# Nanobody mutants against a FeoA-like protein

The target was the ferrous iron transporter FeoA-like domain-containing protein.

Target sequence: MVAALVDVPANEWIELIDVPDDESRARLLRLGLLDGRVKCHRRIRNGPVVVRRRGTEVALGRPLAREVTVERAGRHGEQR

Starting nanobody, numbered sequentially along the chain: QVQLVETGGGLVQPGGSLRLSCTASGFTFSNYAMNWVRQAPGKGLEWLSGINGGGSRTYYADSVKGRFTISRDNAKNTLYLQMNSLQPDDTAVYFCARMPTPDESVIEVYWGQGTQVTVSS

Backbone model:
């Protein structure tokens, strides 16, 4: 299921599939967030979107998160 | 490595004031936006305020505008939150965080351990 990152509920596993600009894509690639599933760890009310991978948290500002497309794996997809 | 240490929490009466500090180490402090986030008992995280690396732009959640003031002293690697007109629903653990302000792109997040603020008569 495809969604904007800004709309993903907390505790869902996702894959980032479209990033709107090359600089943001390069930063996410260097942080290892484009090569597999990451967790939308927790929502911060009125704050940036935070994802977690391998104990590392990365925040995306809300304007960027509105333009990043993700595929939601859900808890069932993770188990398979 | 990156370390953020909050101080200044405590017990204060309604209407009172408190100033939080967050001392940073392990990175070039002036290059990064800094933020305050809180978590009230039984509630989720709430972003309160952010400040850009140079300190020239500040941002506030509507819930704290006019009562809280964020500032930074880059020479001392320290972030501040002046909190005035405190009310019981401001009771929370307050975290210092390195993360983007609302209109910035992407960076790795680091959190302090938090400092408790309790507003009670």
């Amino acid at each position: 299921m495809v969604a904007a990152l800004v709309d993903v509920p907390a505790n869902e596993w996702i894959e980032l599939i479209d990033v709107p600009d090359d600089e943001s894509r390069a930063r996410l690639l260097r942080l290892g967030l484009l090569d597999g599933r990451v967790k939308c760890h927790r929502r911060i009310r009125n704050g940036p979107v935070v994802v977690r991978r391998r104990g590392t948290e990365v925040a995306l500002g809300r304007p960027l998160a509105r333009e990043v497309t993700v595929e939601r794996a859900g808890r069932h997809g993770e188990q398979r | 490595q990156v370390q953020l240490v909050e101080t200044g929490g405590g017990l204060v009466q309604p209407g009172g004031s408190l100033r939080l500090s967050c001392t940073a180490s392990g990175f070039t402090f002036s290059n990064y936006a800094m933020n305050w986030v809180r978590q009230a008992p039984g509630k989720g995280l709430e972003w309160l305020s952010g400040i850009n690396g140079g300190g020239s732009r500040t941002y506030y959640a509507d819930s704290v505008k006019g009562r809280f003031t964020i500032s930074r002293d880059n020479a001392k690697n320290t972030l501040y939150l002046q909190m005035n007109s405190l009310q019981p629903d401001d009771t929370a653990v307050y975290f210092c965080a390195r993360m983007p302000t609302p209109d910035e792109s992407v960076i790795e997040v680091y959190w302090g351990q938090g400092t408790q603020v309790t507003v009670s008569s």

All structures and changes in binding reported here were predicted, not measured.

## M99W

Set against the starting design, the first template, M99W was predicted to bind far worse. Tryptophan at this CDR3 position still lay against target I44 and P48, but binder V37 lost I44, and binder S105 lost its hydrogen bond to target R27. The bulky ring may have pushed the surfaces apart.

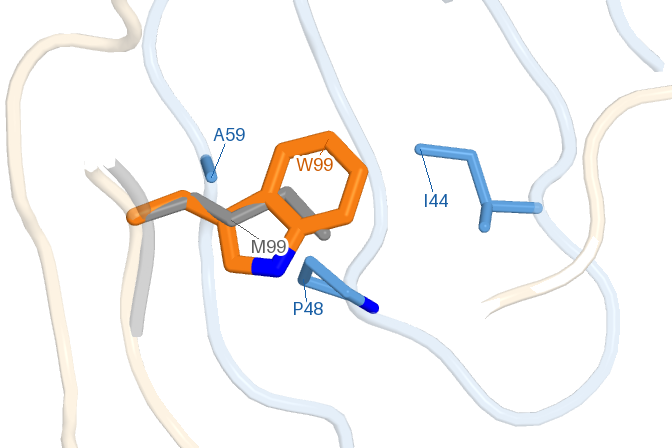
M99W beside target I44, P48 and A59, with the old side chain gray, the new one orange and target residues blue. In every panel, a dashed line is a polar contact in that particular model; a bond that most other predictions lack is treated as absent in the text.

## V106I+V109L

When V106I+V109L was modeled, the stability of the complex was essentially unaffected. In CDR3, I106 kept target L28 and L60 and added S24, R27 and L64. Binder L109 kept its contacts with target E57 but traded V58 and A59 for V50. The larger side chains brought no net benefit and were not kept.

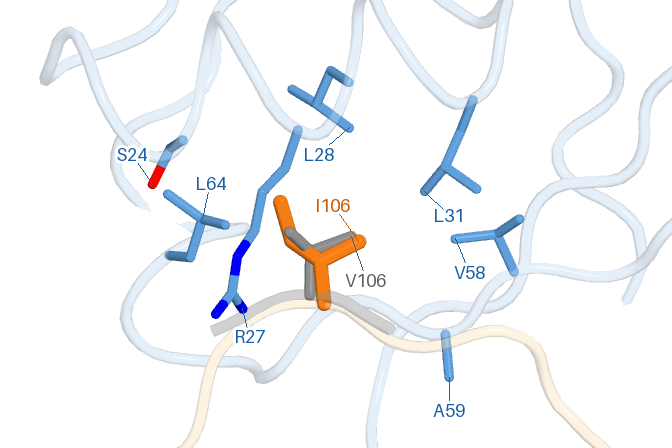
V106I among target S24, R27, L28, L31 and L64.

## E108N

E108N showed a predicted loss in affinity and was dropped. The CDR3 glutamate had rested on target T56, whereas asparagine only grazed L31, T56, E57 and V58, perhaps because it was too short. The hydrogen bond from binder S105 to target R27 also disappeared.

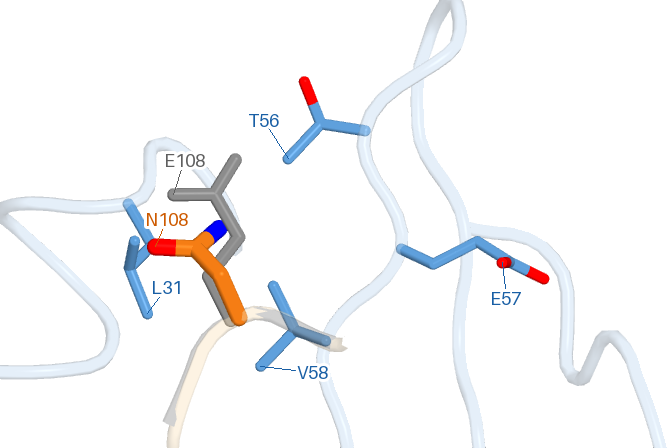
E108N near target L31, T56, E57 and V58.

## M99Q

With M99Q, the nanobody was expected to bind far worse, so methionine stayed. Glutamine could not be placed reliably, leaving no contacts to interpret. A polar amide was plausibly a poor partner for target I44 and P48, the nonpolar residues that methionine had covered.

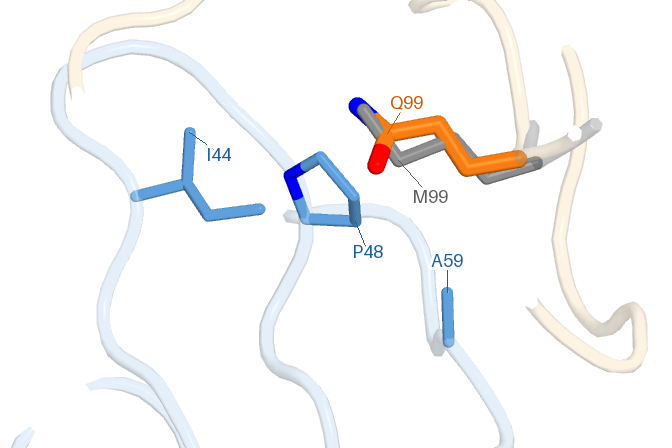
M99Q with target I44, P48 and A59.

## P100A

P100A was annotated as a predicted weaker binder and set aside. The CDR3 proline had touched target P48 and A59, while alanine reached only A59. Removing the ring probably cost both nonpolar contact and loop rigidity.

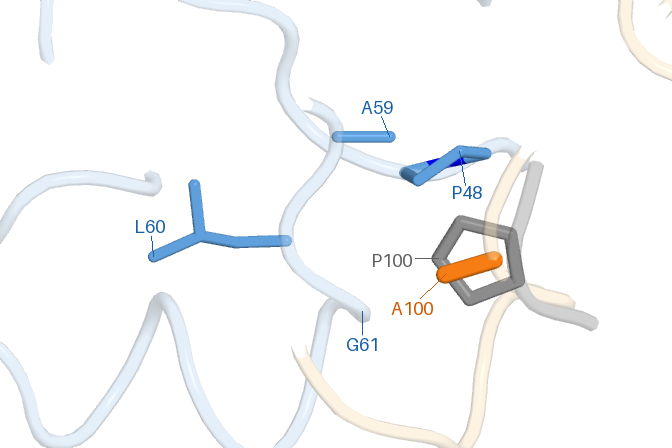
P100A beside target P48, A59, L60 and G61.

## V109W

Compared with the template, V109W had inferior computed binding and was rejected. Tryptophan in CDR3 kept the backbone hydrogen bond to target E57, left V58 and reached R42, I44 and V50. Binder framework residues V37 and W111 both lost target I44, and W111 lost its hydrogen bond to E57. The new ring apparently displaced its neighbors.

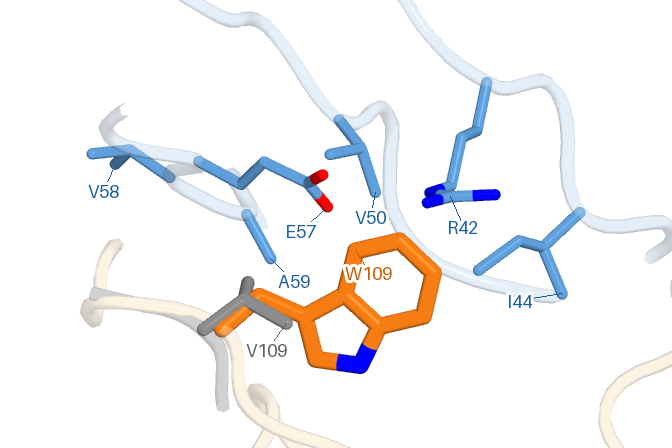
V109W among target R42, I44, V50, E57 and A59.

## T101V

Modeling T101V gave a more stable complex, and this mutant became the template. The CDR3 threonine had only brushed target G61, and valine made no lasting target contact, so the contacts did not explain the gain.

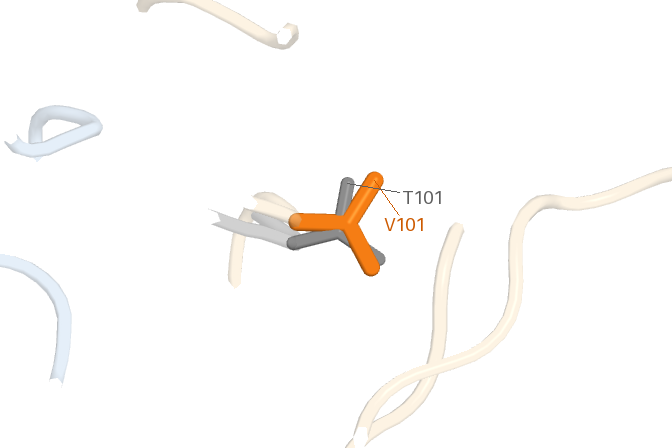
T101V, with no target residue close enough to be drawn.

## I107T+E108K

I107T+E108K gave a predicted gain in affinity, and both mutations joined the template. In CDR3, T107 preserved the backbone hydrogen bond with target A59, and K108 lay on target T56 as glutamate had. Binder M99 additionally reached A59. Lysine's long chain may have preserved packing while offering a more suitable charge, but neither mutation was tested alone.

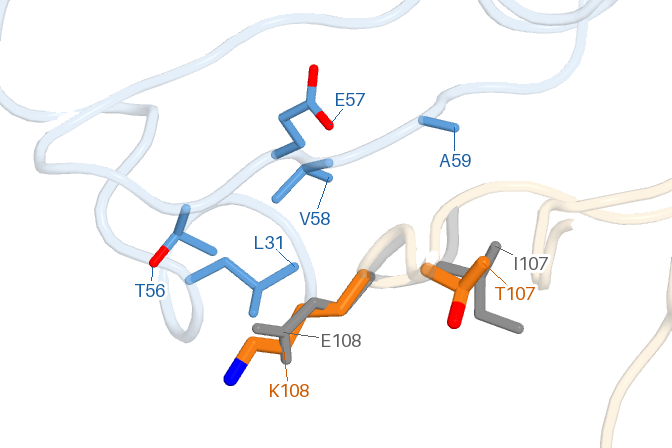
I107T+E108K alongside target L31, T56, E57, V58 and A59.

## S105D+V106T

With S105D+V106T, binding was expected to be far worse, and the pair was discarded. In the template's CDR3, S105 had paired its backbone with target G61, while V106 had contacted target R27, L28 and L60, with a backbone hydrogen bond to R27. The mutant docked differently: D105 had no stable partner, and T106 met target P9. Added polarity beside the leucines may have contributed, although the mutations' effects could not be separated.

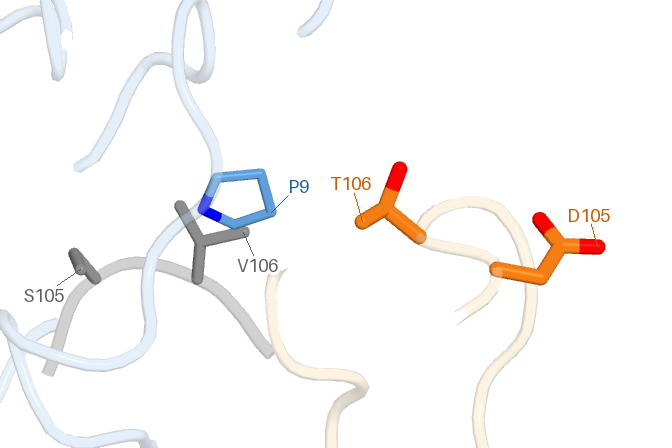
S105D+V106T near target P9, with the old binder laid onto the new pose.

## M99W+K108S

M99W+K108S was marked as a much poorer binder by prediction and was not adopted. W99 retained target I44, P48 and A59, but S108 gave up T56 and merely skimmed L31, E57 and V58. Binder V37 again lost target I44, and binder P100 lost P48 and L60. Tryptophan had already been harmful alone, and the short serine may have added to the cost.

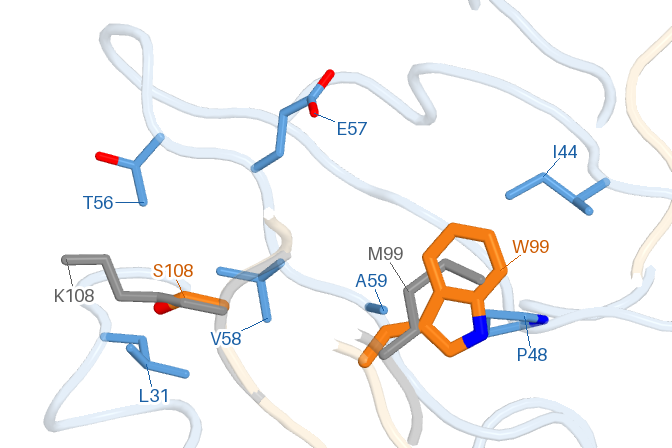
M99W+K108S with target L31, I44, P48, T56 and A59.

## T107A

Against the template, the predicted binding of T107A was about the same, so threonine stayed. The backbone hydrogen bond with target A59 survived, although binder M99 lost A59 and binder P100 lost target P48 and L60. Position 107 seemed to contribute mainly through its backbone.

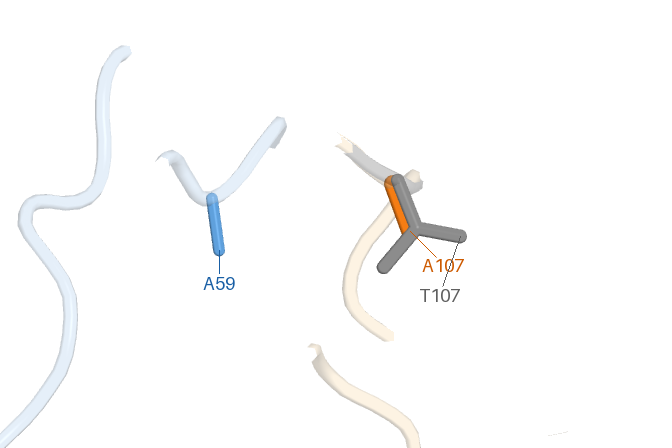
T107A beside target A59.

## R57K

When binder R57K was modeled, the complex was about as stable as before, and the template stood. Neither residue at this CDR2 position engaged the target steadily, consistent with a neutral exchange of positive side chains.

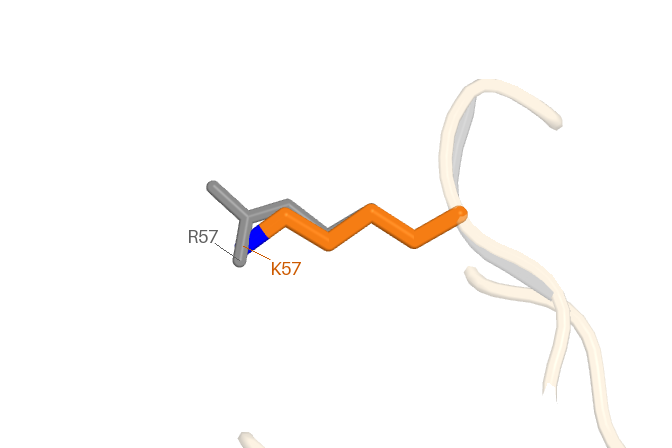
R57K, with no target residue near enough to be shown.

## V109R

V109R produced a large loss in computed affinity and was rejected. Arginine kept the backbone hydrogen bond to target E57 and added a salt bridge to it, but exchanged V58 and A59 for V50. Binder W111 lost target I44 and its hydrogen bond to E57. As with V109W, a large side chain seemed to cost more by disturbing W111 than it gained.

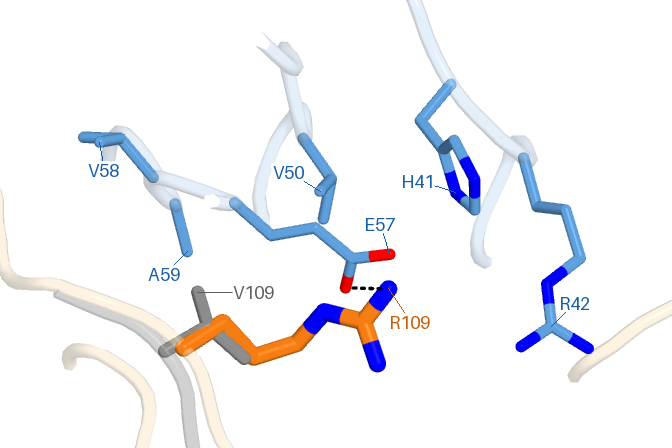
V109R among target R42, V50, E57, V58 and A59.

## E104R

With E104R, the nanobody was expected to bind better, and this became the template. The CDR3 glutamate had scarcely reached target G61. Arginine formed salt bridges with target D21 and E67, made a backbone hydrogen bond to R27 and lay against L64. Matching this acidic patch apparently outweighed the packing lost between binder M99 and target A59, and between binder V106 and target R27.

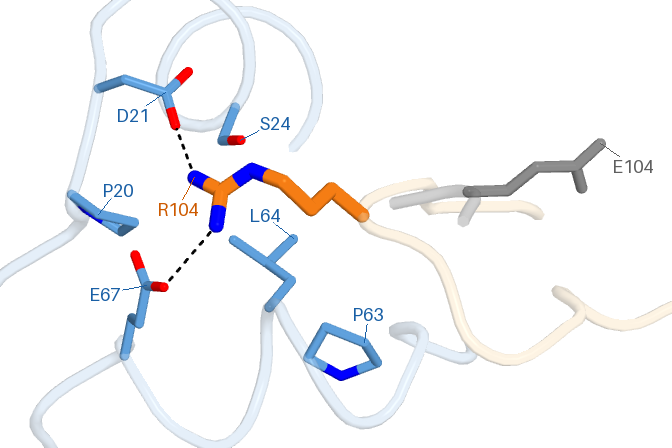
E104R near target D21, S24, L64 and E67.

## D103W

D103W was annotated as a far weaker predicted binder and dropped. Both residues at this CDR3 position only grazed target G61, R62 and P63, with aspartate also brushing L64. Binder E46 gained contact with target R45. These small changes did not account for the loss.

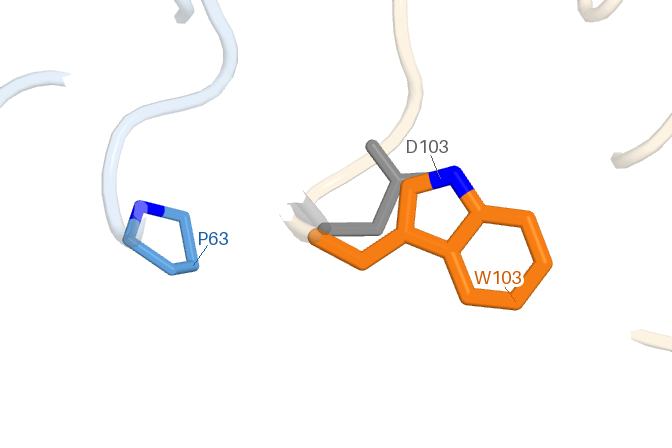
D103W beside target P63.

## R104Y

Set against the template, R104Y was practically indistinguishable in predicted binding, and arginine was retained. Tyrosine gave up the salt bridges and the bond to target R27, but hydrogen-bonded to E67 and lay against P63, L64 and E67. Binder M99 regained target A59, while binder P100 lost P48. Aromatic packing and the new hydrogen bond may have offset the lost charge pairing.

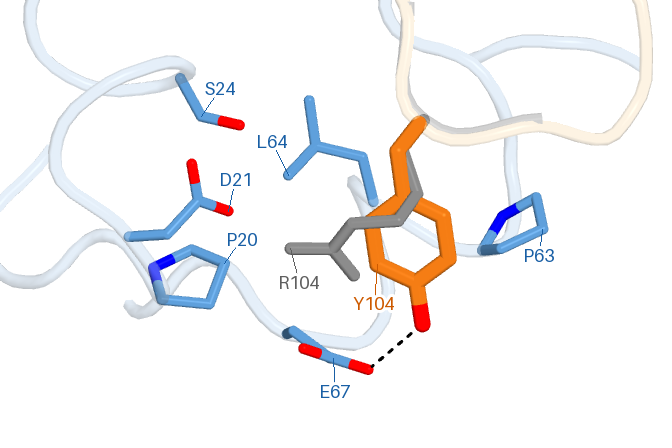
R104Y near target D21, P63, L64 and E67.

## T101V+E104R+I107T+E108K

The best design carried T101V+E104R+I107T+E108K, all in CDR3. It was predicted to bind far better than the starting nanobody, and its interface was modeled with confidence.

Final sequence: QVQLVETGGGLVQPGGSLRLSCTASGFTFSNYAMNWVRQAPGKGLEWLSGINGGGSRTYYADSVKGRFTISRDNAKNTLYLQMNSLQPDDTAVYFCARMPVPDRSVTKVYWGQGTQVTVSS

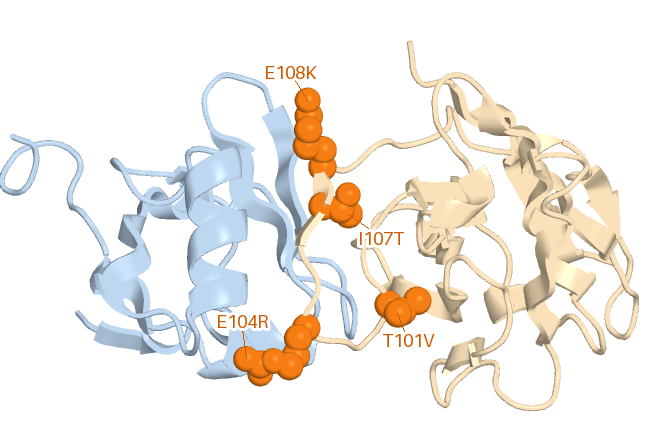
The whole final complex, with the target pale blue, the binder pale orange and the side chains changed from the start as orange spheres.

The predictions favored a binder whose CDR3 backbone at 105, 107 and 109 paired with target G61, A59 and E57, respectively. The framework, never mutated, held the target's R42–G47 loop through V37, L45, W47 and W111.

Among binder side chains, they favored methionine at 99 and proline at 100 over target P48, and modest aliphatic residues at 106 and 109. Position 108 suited a long chain reaching target T56, and 104 suited arginine or tyrosine beside target L64 and E67. Position 107 was tolerant, while V101 and D103 were preferred for reasons the contacts did not reveal.

The predictions argued against tryptophan or glutamine at 99, alanine at 100, tryptophan at 103, short residues at 108 and the S105D+V106T pair. They also disfavored tryptophan or arginine at 109, where new contacts came at the expense of those made by the framework.